The target was TsaE, a tRNA threonylcarbamoyladenosine biosynthesis protein from Ferroacidibacillus organovorans.

Target sequence: MTESITMRTEGQKERVTQRGLTLWLTGAEETMRLGRSFGNVAARGSVLLMRGGLGAGKTTFVRGFAEGLDCREDVQSPTFTYVLEYLSGRLPLYHLDLYRLADEAVGELDWLDEYLFGEGVAVVEWSEYLGGYAPEDALFIHFMASEERDRRLVTISAAGHTACEVFAAWVSEWSS

Starting minibinder: SSQELLDEAEEVLEEEGDDLDDETKEEIIELLKEMIEEGRLPPDPEDMSRSQRREMIRFYIDPARIQQ

All structures and binding effects described here were predicted by computation, and none was measured in an experiment.

Introducing A64Y into the binder left its predicted affinity about the same. The alanine, on helix 3, had only grazed the target's Q18. The larger tyrosine rested against that glutamine, and a salt bridge appeared between binder E38 and target R19. The added contacts brought no clear benefit, so the starting sequence remained the best design so far.

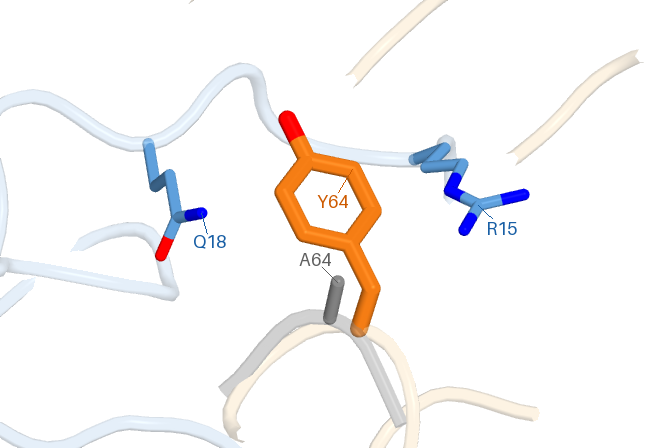
A64Y beside target R15 and Q18, with the old side chain in gray, the new one in orange and target residues in blue. Each close-up shows one of several predicted models, with close polar atoms joined by dashes; the text goes by what most predictions agree on, which may be fewer bonds.

E16N/Y60F likely favored complex formation, by a wide margin. Position 16, on helix 1, made no lasting target contact before or after. On helix 3, Y60 had lain against target G20, T155 and S157, hydrogen bonding to T22 and the backbones of L21 and I156. Phenylalanine kept the packing and gave up those bonds. Perhaps they had not repaid the cost of stripping water from the hydroxyl, but neither edit was tested alone. Both were carried forward.

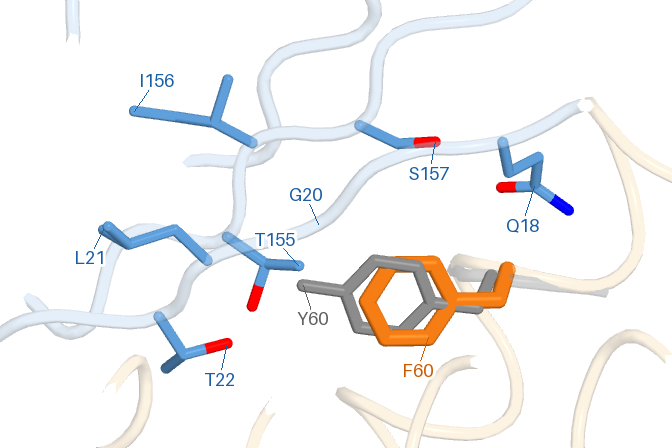
Y60F among target G20, L21, T22, T155, I156 and S157.

With F60K in place, the binder was expected to bind far worse than the best design so far. The ring had covered target G20, T155 and S157, whereas the lysine design could not be placed reliably on the target. A flexible, charged chain was probably a poor substitute for a flat ring over those small residues.

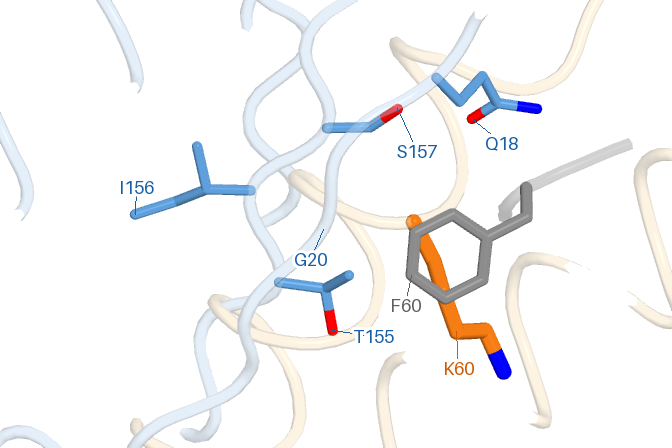
F60K laid onto the earlier design's pose, near target G20, T155 and S157.

Introducing L31D sharply lowered the computed affinity. This helix 2 leucine had leaned on target Q18 and R19, and with aspartate no dependable binding arrangement emerged. An acid near an arginine may look attractive, but glutamine and arginine also have nonpolar stems, which may have been what the leucine was using.

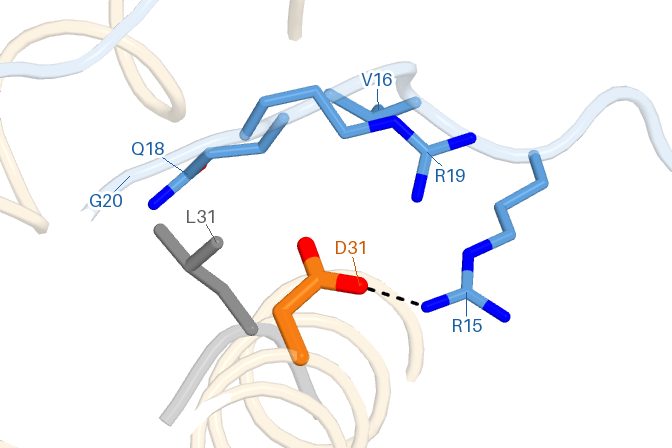
L31D next to target Q18 and R19.

E34D/F59E likely disfavored complex formation strongly. On helix 2, E34 had formed a salt bridge with target R19, while F59, on helix 3, had nestled against the target's strand residues F140, I141, H142 and T155. After the edits, the binder's position was uncertain. Putting a charge in place of a well-packed ring seemed the likelier cause, though the shorter acid at 34 could have contributed.

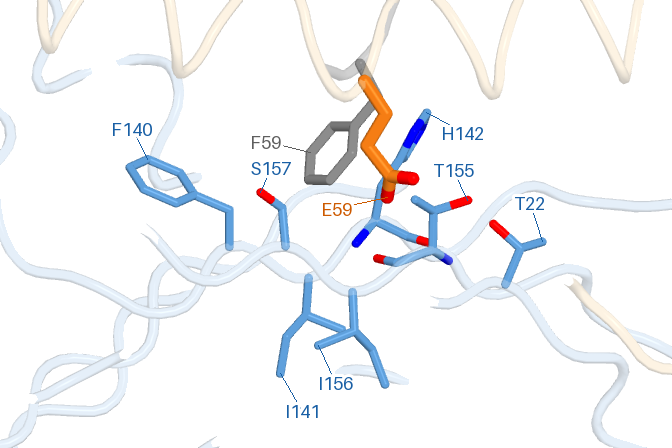
F59E overlaid on the earlier design's pose, with target F140, I141, H142 and T155.

With M35F, the binder was predicted to hold the target much less well. The methionine had reached from helix 2 to target G20 and L21, and its replacement yielded no convincing complex. Both side chains are hydrophobic, so I would suspect shape: methionine can bend into spaces that a rigid ring cannot enter.

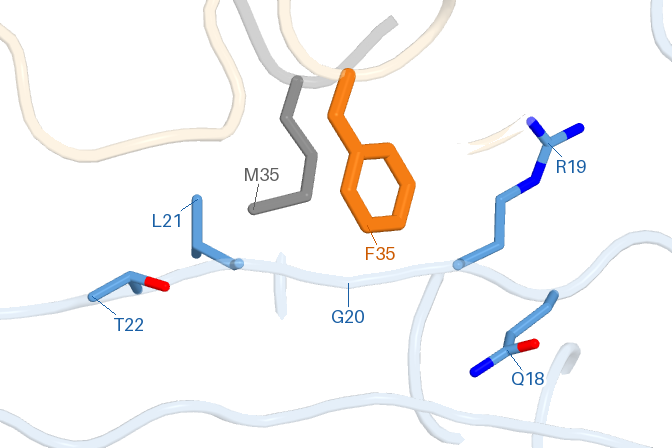
M35F alongside target G20 and L21.

Introducing R40F into the E16N/Y60F binder raised its predicted affinity. In the loop after helix 2, the arginine had touched target L21 and shared a backbone-to-backbone hydrogen bond with T22. Phenylalanine preserved both and also reached F167 and V171 on a target helix, although binder Q67 stopped packing against target E136. The ring apparently suited a hydrophobic patch that arginine had left partly unused, and this became the best design so far.

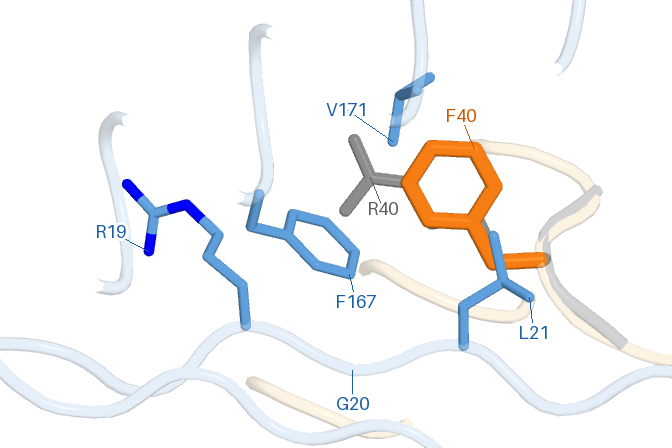
R40F with target L21, F167 and V171.

D47P/E55R likely made complex formation far less favorable. The binder's loop residue D47 had rested on target W24, and E55, on helix 3, had hydrogen bonded to target H142 and touched M144. The edited binder found no well-defined position. Proline may have constrained the loop, or arginine may have spoiled the pairing with histidine, and this design could not separate the two.

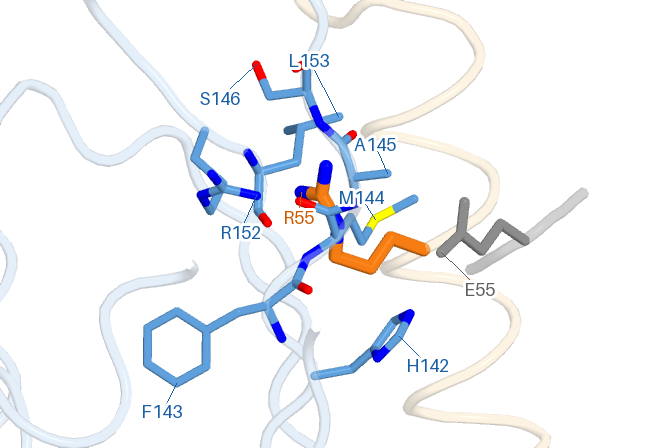
E55R superimposed on the earlier design's pose, near target H142 and M144.

With F40W in place, modelled binding was far weaker. Tryptophan still touched target L21, but lost F167, V171 and the backbone hydrogen bond to T22. Other contacts disappeared too: binder E23 with target R15, binder P42 with target W24, and binder P63 with target Q18. The double ring was probably too bulky for the patch and displaced the loop.

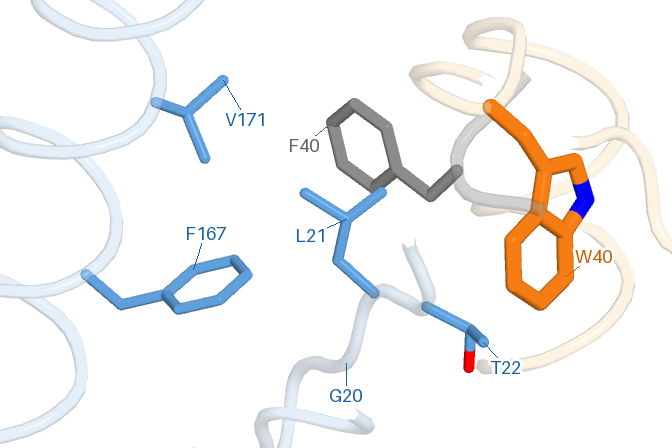
F40W beside target L21, T22, F167 and V171.

Introducing E27F/F40S greatly reduced the expected affinity. E27, on helix 2, had made a salt bridge with target R15, which phenylalanine cannot do. Serine, small and polar, offered little to replace the ring against target L21, F167 and V171. No trustworthy complex emerged, and either loss could have been responsible.

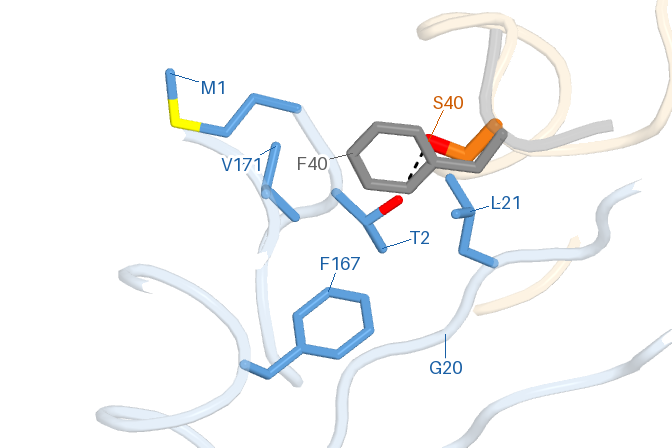
F40S near target L21, F167 and V171.

D47Y/Q52W likely worked heavily against complex formation. D47 had contacted target W24 from the binder's loop, and Q52 had met target M144 and L153 from helix 3. Those fairly nonpolar partners might seem to invite aromatics, yet the new design could not be positioned with any certainty. There may have been too little room for one or both rings.

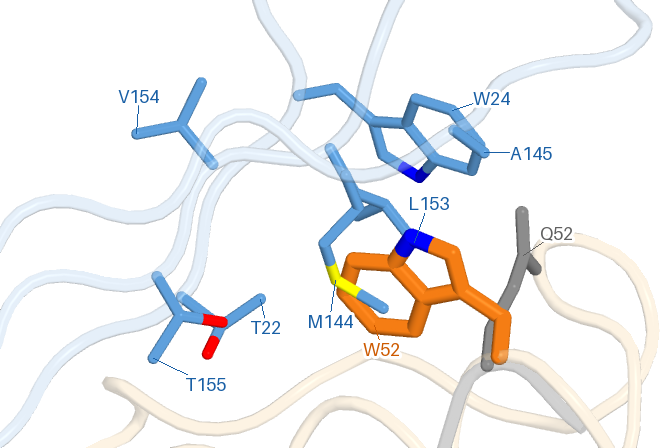
Q52W laid onto the earlier design's pose, among target W24, M144 and L153.

With F60I, the binder was computed to bind far worse. Isoleucine kept a backbone hydrogen bond to target Q18 and leaned on that residue, but no longer covered G20, T155 and S157. Binder E27 picked up target V16, while binder F40 and Q52 lost target F167 and M144, respectively. Hydrophobicity alone was apparently not enough here, and the flat ring seemed to matter.

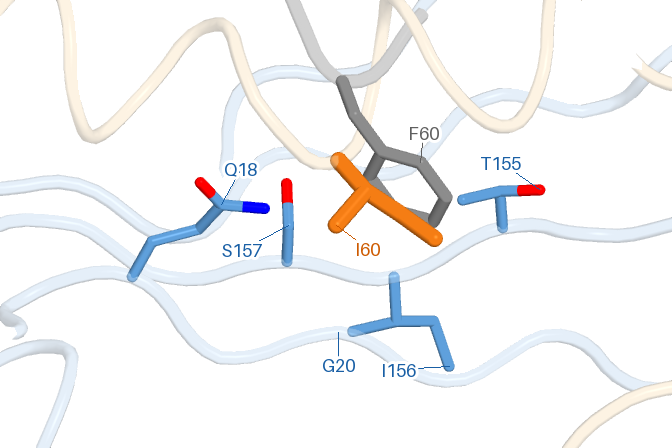
F60I with target Q18, G20, T155 and S157.

Introducing F40M lowered the predicted affinity, though less drastically than tryptophan had. Methionine retained target L21, V171 and the backbone bond to T22, but missed F167, and binder F60 slipped off target G20. It seemed to fill only part of the patch, giving up the contact between two aromatic rings, so phenylalanine stayed.

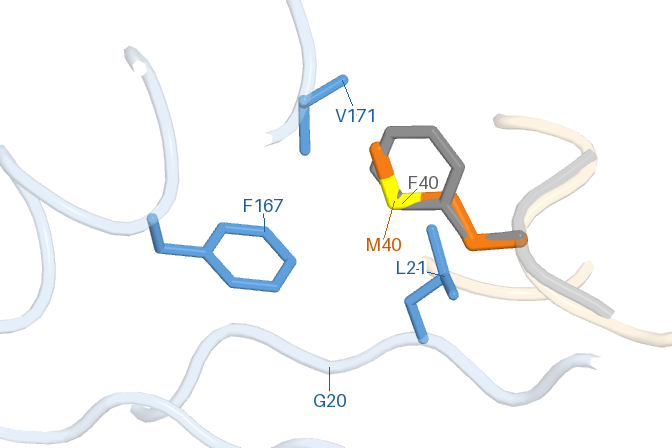
F40M next to target L21, F167 and V171.

L31T/E34W likely disfavored complex formation. On helix 2, threonine touched target Q18 and R19 as leucine had. E34 had only brushed those residues in the best design so far, whereas tryptophan settled against target R19 and F167. Binder D62 gained target R51, but binder F40 lost target F167 and binder P63 lost target Q18. The tryptophan may have competed with F40, or the smaller threonine may have packed less well. Neither edit was kept.

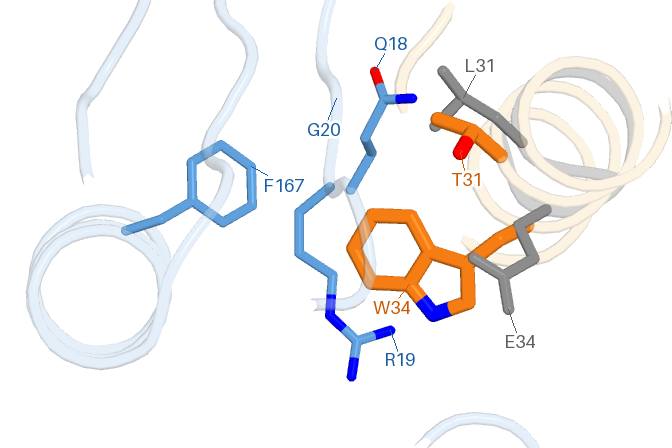
L31T/E34W beside target Q18, R19 and F167.

With M35H in place, binding was expected to be much poorer. The methionine's contacts with target G20 and L21 gave way to a complex too uncertain to interpret. A polar ring had now fared badly here, just as a nonpolar one had, which strengthened the case for a slender, flexible side chain.

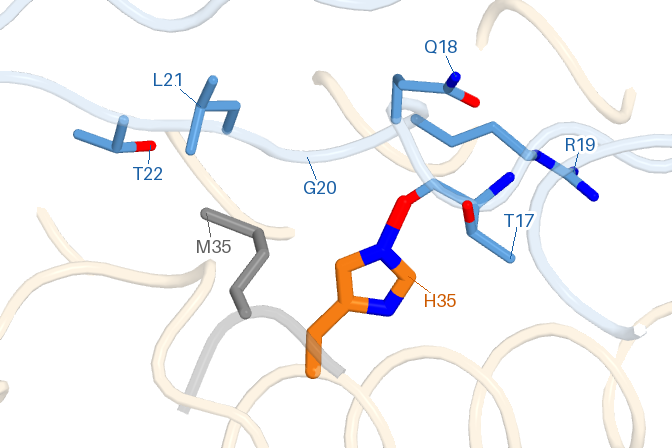
M35H near target R19, G20 and L21.

Introducing P63I raised the modelled affinity. Like the proline, this helix 3 isoleucine lay against target Q18 and F140, so the contact changes were elsewhere. Binder D47 gained a backbone hydrogen bond to target W24, binder I66 reached target A134, and binder M56 took over target M144 from binder Q52. Proline cannot donate a helical hydrogen bond, so replacing it may have let the helix seat better. The edit was kept.

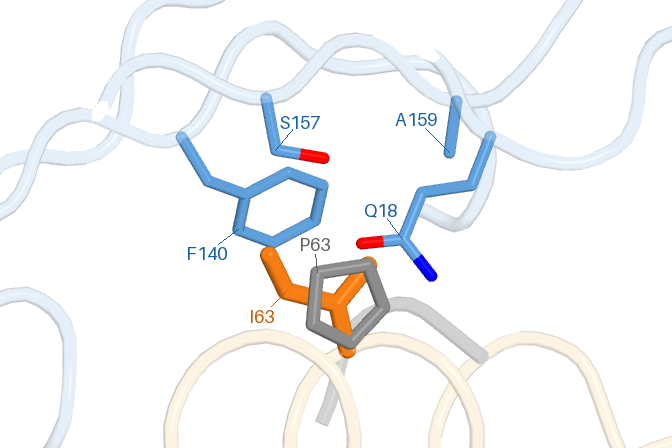
P63I alongside target Q18 and F140.

The best design overall therefore carried E16N/R40F/Y60F/P63I. It was predicted to bind far better than the starting minibinder, with a confidently modelled interface.

Final sequence: SSQELLDEAEEVLEENGDDLDDETKEEIIELLKEMIEEGFLPPDPEDMSRSQRREMIRFFIDIARIQQ

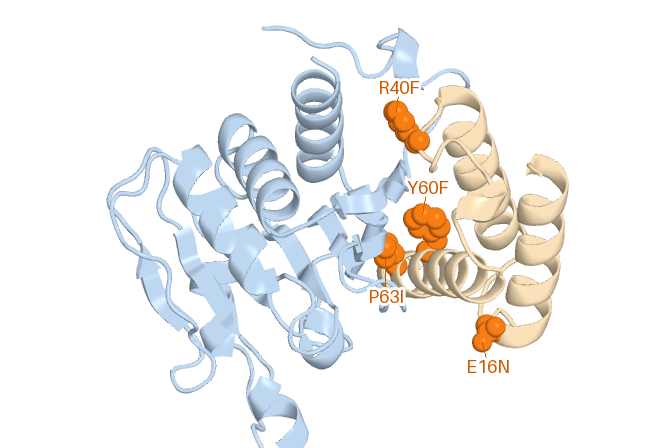
The whole final complex, with the target in pale blue, the binder in pale orange and side chains that differ from the start as orange spheres.

So what did this target want from a binder? The predictions favored a closely fitted nonpolar face laid across its strands. On helix 3, that meant phenylalanine at 60 over target G20, T155 and S157, phenylalanine at 59 against target F140 to H142, and isoleucine over proline at 63. On helix 2, it meant leucine at 31 and a flexible methionine at 35, along target Q18 to L21. In the loop, it meant phenylalanine at 40, reaching target L21, F167 and V171 while its backbone paired with T22.

Polar contacts bordered that face: binder E23 and E27 with target R15, binder D62 with target R51, and binder E55 with target H142. Their individual worth, like that of binder F59, was never isolated.

The predictions argued against putting charge into the nonpolar face, rings at 35, isoleucine at 60, and tryptophan or methionine in place of the phenylalanine at 40. Above all, they favored hydrophobic side chains whose shape matched the site, and extra bulk was no substitute for that fit.